# Side-chain replacements in a minibinder against a PemK-like toxin

Target, a PemK-like plasmid maintenance toxin from Alphaproteobacteria: MTTKGNKLLKAGNVVDFPYLWKWQAELGEVDGRKDRPICVLFAALNLRDGLTHLALIAISSEPPRHGQQAIEIPETECRRARLADWKQGWVTISEYNYDIAEKSCCFDTNQEPIGRFGKRFMQRLATAAAPLFRQGGAKVDRR

Starting minibinder, 65 residues: MKKYSELSKEEKEQVERFAKKAEAKGKFYKKYKDWTDEEFRDLLAQYVEGGYGDASLEIAEFIIA

The predicted pose of the binder on its target:
């Protein structure tokens, strides 16, 4: 993975990604149906394997369904992430897609991020997500 | 790749707060018992750089650890 990939896949960035919903994975689907905006909740190089581990959370213009829990995006954060055409937006925090940046077929390393969320909002997302991830079953492995 | 020694004072404080909690609960010590303190702090430094405060370390625990 190059320096460009590191800039794209930085915590807080909003990026297009073929996100696979947990309910879709439970039905046996293995690919996302289409690209959608997602938030990079976590991206860091693991020193032991030399690979960049990702936790990606979905952004939707629809309220949560299928037992999902989500946080509504404040208007200011929608503008910051360049989602201004959205009347309402939610970030799903009860599940995530896990991937390895260097091995993923889902990222164009030349892509620019759509936008990014501010640090305060990212803190709110992570604080809400952590206990839900701790319960287990939140991970959808995209490797 | 940012090492612990390269962190700002505030970032080092974040790492030390998290490490102290983790050591007190035994979780990180058990998982990383083969690691030196330096290695463990360098790992945490990866997750603090460009992060959003203590919450990013909480997420790192579930993704990497």
């Amino acid at each position: 993975m190059t320096t460009k990939g590191n800039k794209l896949l930085k915590a807080g960035n909003v990026v297009d990604f073929p996100y696979l919903w947990k309910w879709q994975a439970e039905l046996g689907e293995v690919d996302g149906r289409k690209d959608r905006p997602i938030c990079v909740l976590f991206a860091a190089l693991n020193l032991r394997d030399g690979l960049t581990h990702l936790a990606l959370i979905a952004i939707s213009s629809e309220p949560p369904r299928h037992g999902q829990q989500a946080i509504e995006i404040p208007e200011t954060e929608c503008r910051r992430a360049r989602l201004a055409d959205w009347k309402q937006g939610w970030v799903t925090i009860s599940e995530y897609n896990y991937d390895i940046a260097e091995k993923s077929c889902c990222f164009d390393t030349n892509q620019e991020p759509i936008g990014r969320f501010g640090k305060r909002f990212m803190q709110r997302l992570a604080t809400a997500a952590a206990p839900l991830f701790r319960q287990g079953g939140a991970k959808v492995d995209r490797r | 790749m940012k090492k612990y020694s390269e962190l700002s004072k505030e970032e080092k404080e974040q790492v030390e707060r998290f490490a102290k909690k983790a050591e007190a609960k035994g979780k990180f010590y058990k998982k990383y018992k083969d690691w030196t303190d330096e290695e463990f702090r360098d790992l945490l430094a990866q997750y603090v750089e460009g992060g959003y405060g203590d919450a990013s370390l909480e997420i790192a625990e579930f993704i990497i650890a």

The site centres on a target strand carrying Leu41, Phe42 and Ala44, which leads into a loop bearing Leu47 and Arg48. A nearby target helix contributes residues from Met122 to Arg134. The binder meets this surface mainly through its third and fourth helices and the loop between them.

All structures and binding effects here come from computation rather than experiment. Each round alters the template, the best design so far, and is compared with it.

## Round 1: F62A

Binder Phe62, in helix 4, rests against target Arg134. Replacing it with alanine improves predicted binding, and F62A enters the template.

Ala62 touches target Phe133 instead. Elsewhere, the backbone of binder Asp34 gains a hydrogen bond to target Arg48, while binder Ile64 loses contact with target Phe42 and His53. The smaller side chain may let the binder settle more comfortably against the target helix.

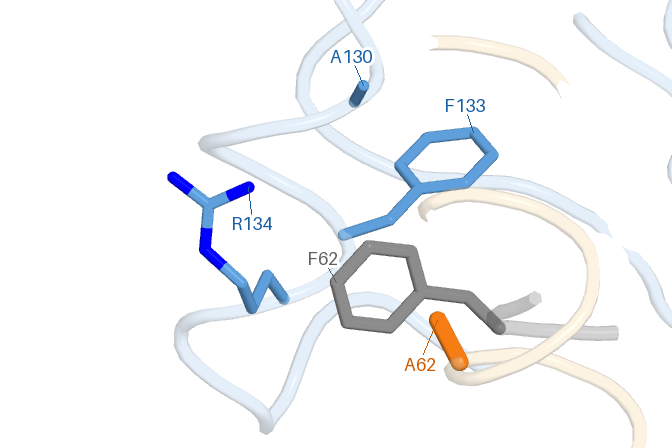
F62A beside target Ala130, Phe133 and Arg134, with the old side chain in gray, the new one in orange and target residues in blue. These views use one predicted model apiece and draw its polar contacts as dashes; the text counts only contacts that most of the models share.

## Round 2: A55S

Binder Ala55, in helix 4, lies against target Ala126 and is replaced by serine. Predicted binding is unchanged, so the template keeps alanine.

Ser55 makes the same contact. There appears to be room for a hydroxyl group, but it finds no hydrogen-bond partner on the target.

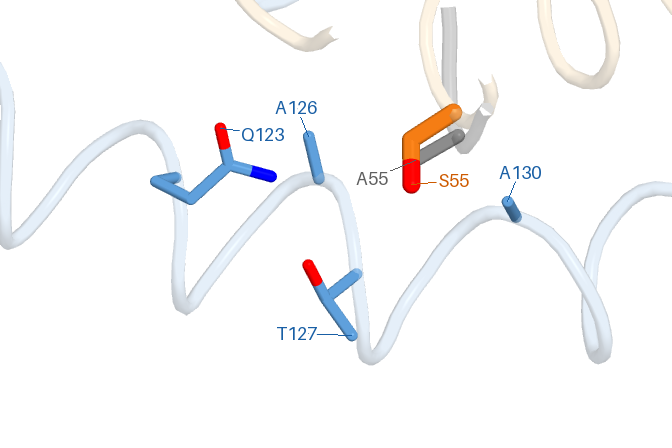
A55S with target Gln123, Ala126, Thr127 and Ala130.

## Round 3: A62H

Histidine replaces binder Ala62, which touches target Phe133. The replacement is expected to reduce affinity and is dropped.

The variant cannot be placed reliably on the target, so its contacts are unknown. Since histidine and phenylalanine both fare worse than alanine, a rigid ring is probably awkward here.

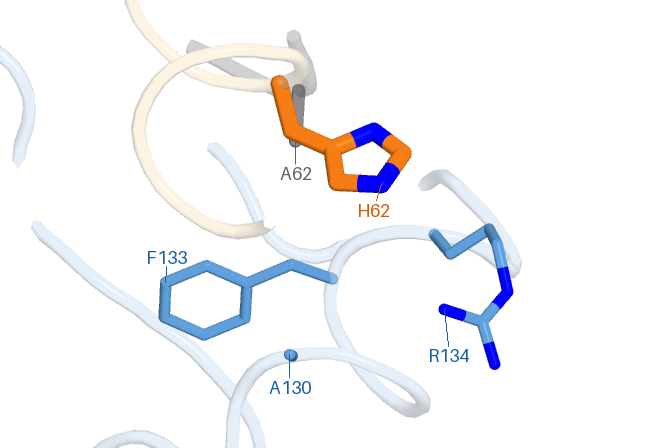
A62H near target Ala130, Phe133 and Arg134.

## Round 4: Q46Y

Binder Gln46, in helix 3, contacts target Ala44 and Leu45 and hydrogen-bonds to the Leu45 backbone. With tyrosine in its place, predicted binding is greatly reduced, and Gln46 stays.

No dependable bound arrangement emerges. A plausible reason is that the large ring cannot fit so close to the target strand, or put its hydroxyl where the amide sits.

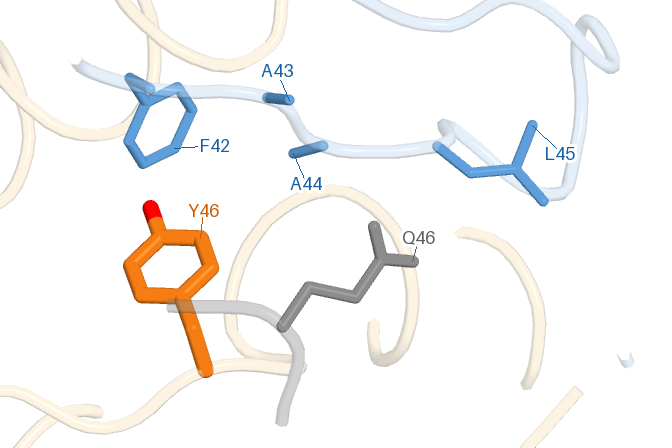
Q46Y, laid onto the template's pose, with target Phe42, Ala43, Ala44 and Leu45.

## Round 5: Q46S

The same binder Gln46, lying against target Ala44 and Leu45, now becomes serine. This leaves predicted binding about the same, and the template is retained.

Ser46 still hydrogen-bonds to the backbone of target Leu45, although it gives up glutamine's packing. Binder Asp34 and Glu39 lose their links to target Arg48, while binder Leu43 and Ile64 gain contacts. A small polar side chain seems sufficient at this position.

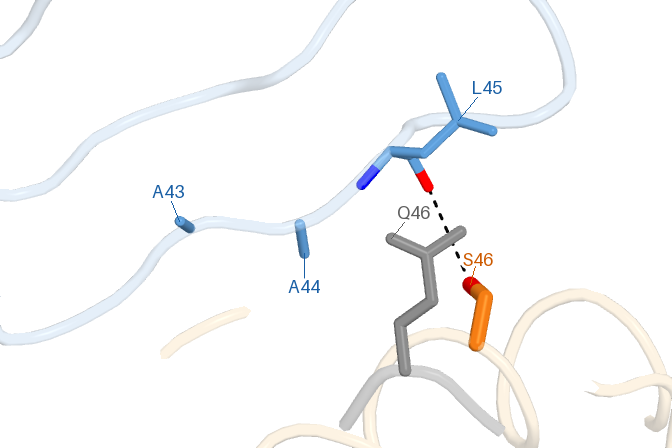
Q46S alongside target Ala43, Ala44 and Leu45.

## Round 6: Q46D/Y52E

Aspartate replaces binder Gln46, next to target Ala44 and Leu45, and glutamate replaces binder Tyr52. This loop tyrosine hydrogen-bonds to the backbone of target Leu41 and nestles among target Leu41, Met122, Gln123 and Ala126. Predicted binding is reduced, and neither replacement is kept.

The variant's position on the target is uncertain. Both replacements bring negative charge where it may be costly to shed water, and Y52E also removes a well-packed ring. Their separate effects cannot be told apart.

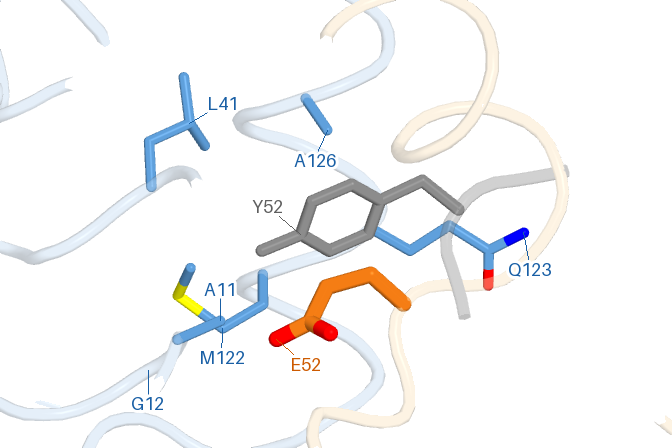
Y52E among target Ala11, Gly12, Leu41, Met122, Gln123 and Ala126.

## Round 7: V48L

Binder Val48, in helix 3, makes no lasting contact with the target. Its replacement by leucine is expected to enhance affinity, and V48L is carried forward.

Leu48 also stays clear of the target. Contacts shift elsewhere: binder Asp34 takes over from Glu39 in a salt bridge with target Arg48, and binder Trp35 and Leu43 reach target Leu47 and Asn46, respectively. Any effect is presumably indirect, and the contacts do not clearly explain it.

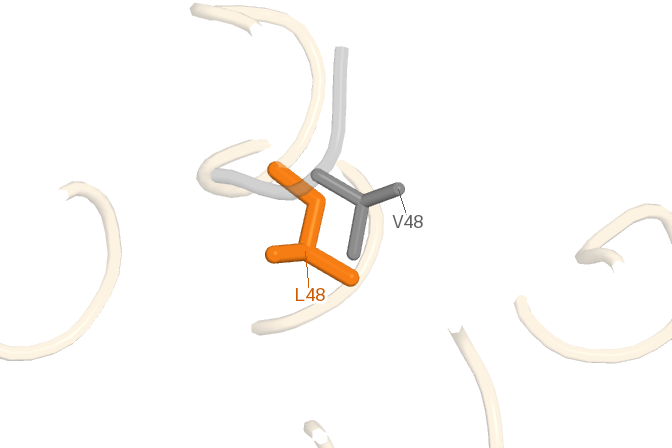
V48L, with no target residue near enough to be drawn.

## Round 8: L43Q

Binder Leu43, in helix 3, leans on target Asn46 and Leu47. With glutamine here, predicted binding is improved, and L43Q joins the template.

Gln43 keeps both contacts and adds hydrogen bonds to the backbone of target Leu45 and Leu47. Target Arg48 also regains its salt bridge with binder Glu39 and its hydrogen bond to the backbone of binder Asp34. The likely benefit is that an amide satisfies exposed backbone groups, which leucine cannot do.

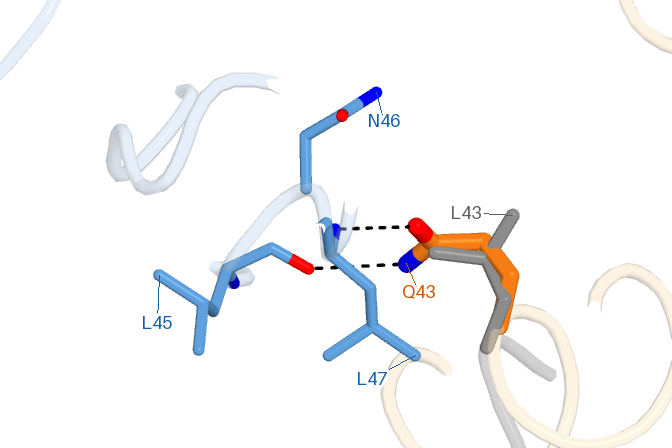
L43Q with target Leu45, Asn46 and Leu47.

## Round 9: Y47I

Isoleucine replaces binder Tyr47, a helix 3 residue covering target Phe42 and Ala44. Predicted binding is essentially unchanged, so tyrosine remains.

Ile47 touches only target Phe42, while binder Tyr32 gains a hydrogen bond to target Asn46. Nonpolar contact with Phe42 may matter more here than the aromatic ring itself.

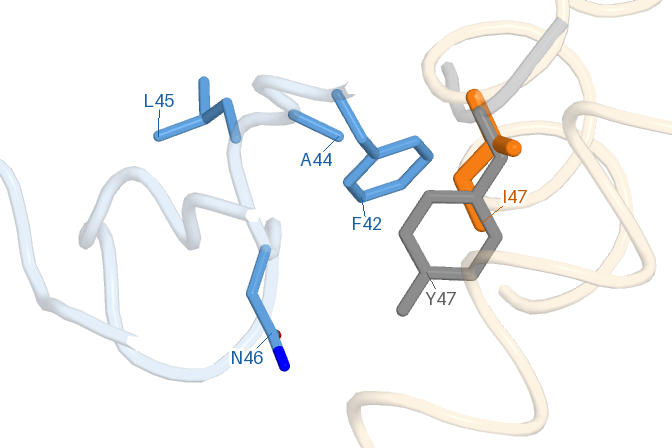
Y47I near target Phe42, Ala44, Leu45 and Asn46.

## Round 10: A62N

Binder Ala62, which in this template touches target Phe133 and Arg134, becomes asparagine. No appreciable change in affinity is expected, and the template keeps alanine.

Asn62 has the same partners and adds no hydrogen bond to the target. The position apparently accepts a compact polar group, suggesting that the trouble with phenylalanine and histidine is their size or shape.

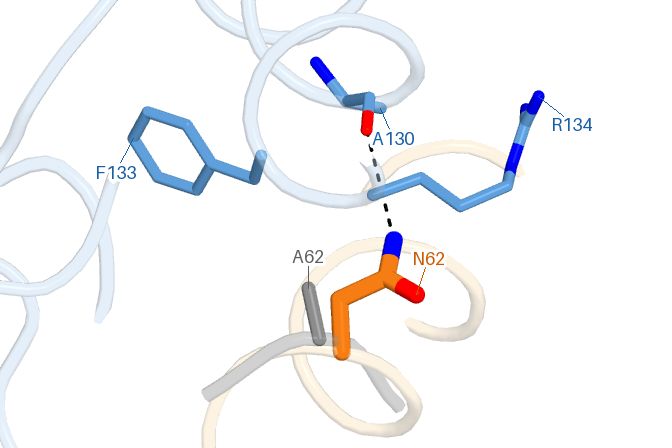
A62N beside target Ala130, Phe133 and Arg134.

## Round 11: G50M/I64L

Binder Gly50, in helix 3, only grazes target Ala11, and binder Ile64, in helix 4, only brushes target His53. They become methionine and leucine, respectively. Together they improve predicted binding, and both enter the template.

Met50 lies across target Ala11, Phe42 and Ala43, and Leu64 settles against target His53. Binder Trp35 also picks up target Asn46 and Leu47. Fuller coverage of nonpolar surface probably accounts for the gain, though neither replacement can be credited alone.

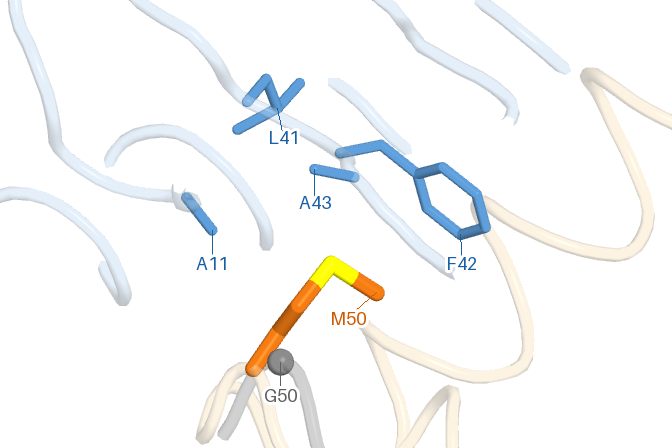
G50M with target Ala11, Leu41, Phe42 and Ala43.

## Round 12: Q43F

Phenylalanine replaces binder Gln43, whose amide hydrogen-bonds to the backbone of target Leu45 and Leu47. Predicted binding is reduced, and glutamine stays.

Phe43 contacts target Ala44, Leu45 and Asn46 but cannot form those hydrogen bonds. Binder Gln46 picks up a bond to the target Leu45 backbone, apparently without making up the loss. As in round 8, polar pairing seems to serve this spot better than hydrophobic bulk.

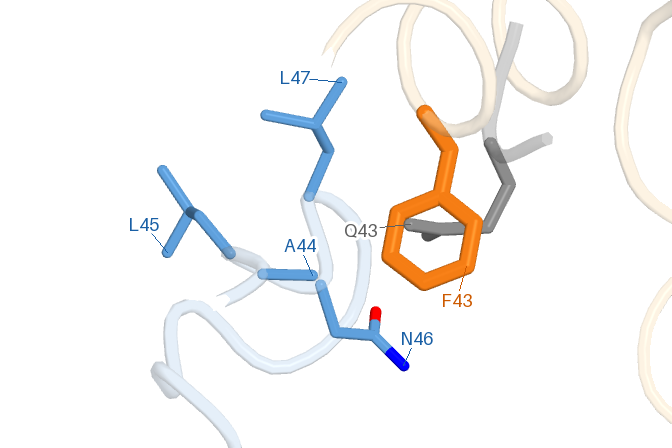
Q43F alongside target Ala44, Leu45, Asn46 and Leu47.

## Round 13: L48V

Binder Leu48, which has no persistent partner on the target, returns to valine. Predicted binding is about the same, so the template keeps leucine.

Val48 likewise stays off the target, while binder Gln46 shifts from target Leu47 to Ala44 and Leu45. Leucine's advantage in round 7 may depend on the surrounding sequence, which has since changed. The contacts offer no clear explanation.

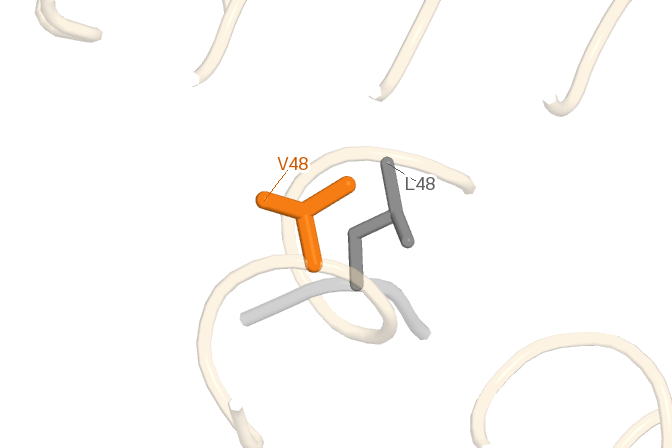
L48V, with no target residue within drawing range.

## Round 14: L64Y

Binder Leu64 sits against target His53 near the end of helix 4. Replacing it with tyrosine leaves predicted binding unchanged, and leucine is retained.

Tyr64 meets the same histidine and no other target residue. This position near the binder's C-terminus probably has space for a larger group without rewarding it.

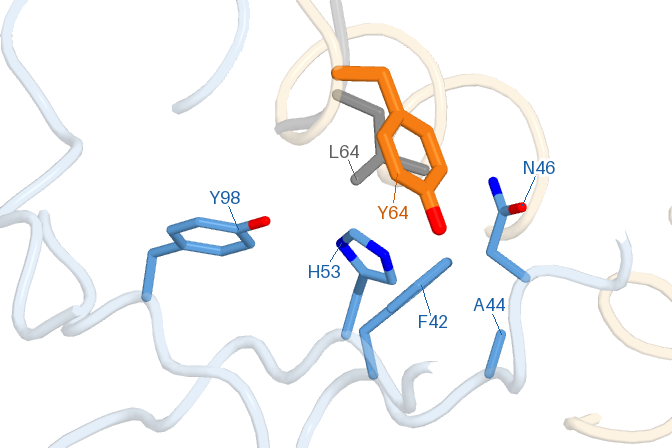
L64Y with target Phe42, Ala44, Asn46, His53 and Tyr98.

## Round 15: I59K

Binder Ile59, in helix 4, contacts target Leu41, Phe42, Ala126, Ala130 and Phe133. Lysine in its place is expected to reduce affinity sharply, and the template keeps isoleucine.

The modelled complex is too uncertain to assign contacts. Ile59 fills a hydrophobic pocket between the target's strand and helix, where lysine would probably bury a charge with nothing to balance it.

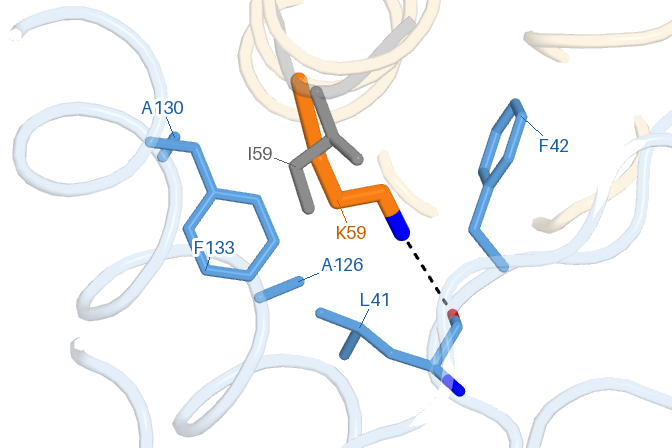
I59K among target Leu41, Phe42, Ala126, Ala130 and Phe133.

## Round 16: W35L/Q43L

Binder Trp35, in a loop, spans target Asn46, Leu47 and Arg48, and binder Gln43 hydrogen-bonds to the backbone of target Leu45 and Leu47. Both become leucine. The pair reduces predicted binding and is not adopted.

Leu35 reaches only target Leu47, and Leu43 makes just glancing contact with target Leu45 and Asn46. Target Arg48 loses its hydrogen bond to binder Asp34 and its salt bridge with binder Glu39. Round 8 suggests that losing the amide contributes, but the share due to W35L is unknown.

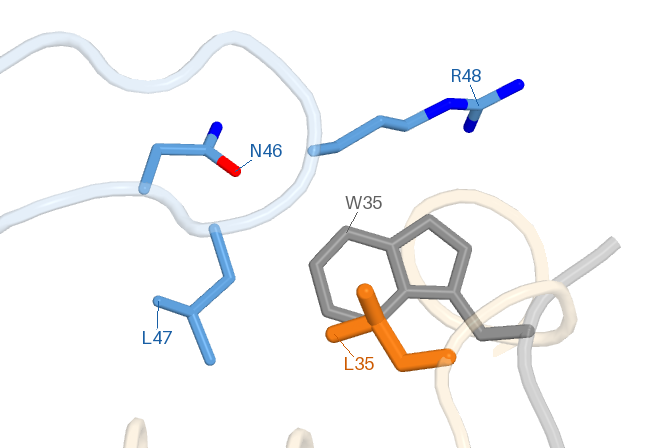
W35L beside target Asn46, Leu47 and Arg48.

## The resulting design: L43Q/V48L/G50M/F62A/I64L

The best design overall is the template from round 11, whose predicted binding is greatly improved over the start and whose interface is modelled with confidence.

Its sequence: MKKYSELSKEEKEQVERFAKKAEAKGKFYKKYKDWTDEEFRDQLAQYLEMGYGDASLEIAEAILA

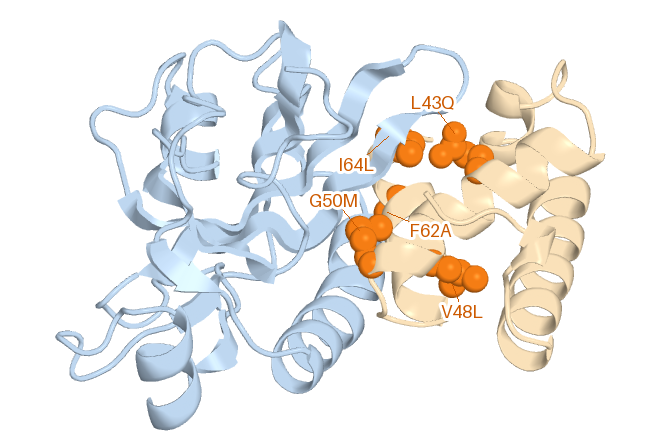
The whole final complex, with the target in pale blue, the binder in pale orange and side chains that differ from the start as orange spheres.

## What this target wants from a binder

The predictions favor a hydrophobic centre around target Phe42. Binder Ile59 fills the pocket between strand and helix, supported by binder Tyr47, Ala60 and Ile63, and isoleucine serves about as well as tyrosine at position 47. Binder Met50 and Leu64, favored as a pair, extend coverage to target Ala11 and His53. Binder Tyr52 combines ring packing with a hydrogen bond to the target Leu41 backbone, though it is never varied alone.

Along target Leu45 to Arg48, the predictions favor polar partners, above all glutamine at binder position 43 to pair with the backbone. In the best design, binder Glu39 meets the charge of target Arg48, and binder Trp35 lies along the same loop. Elsewhere on the binder, position 46 accepts glutamine or serine, position 55 alanine or serine, and position 62 alanine or asparagine.

The binder replacements with the largest predicted costs are lysine at 59 and tyrosine at 46. The predictions also argue against rings at 62, leucine or phenylalanine at 43, and acidic residues at 46 and 52 together.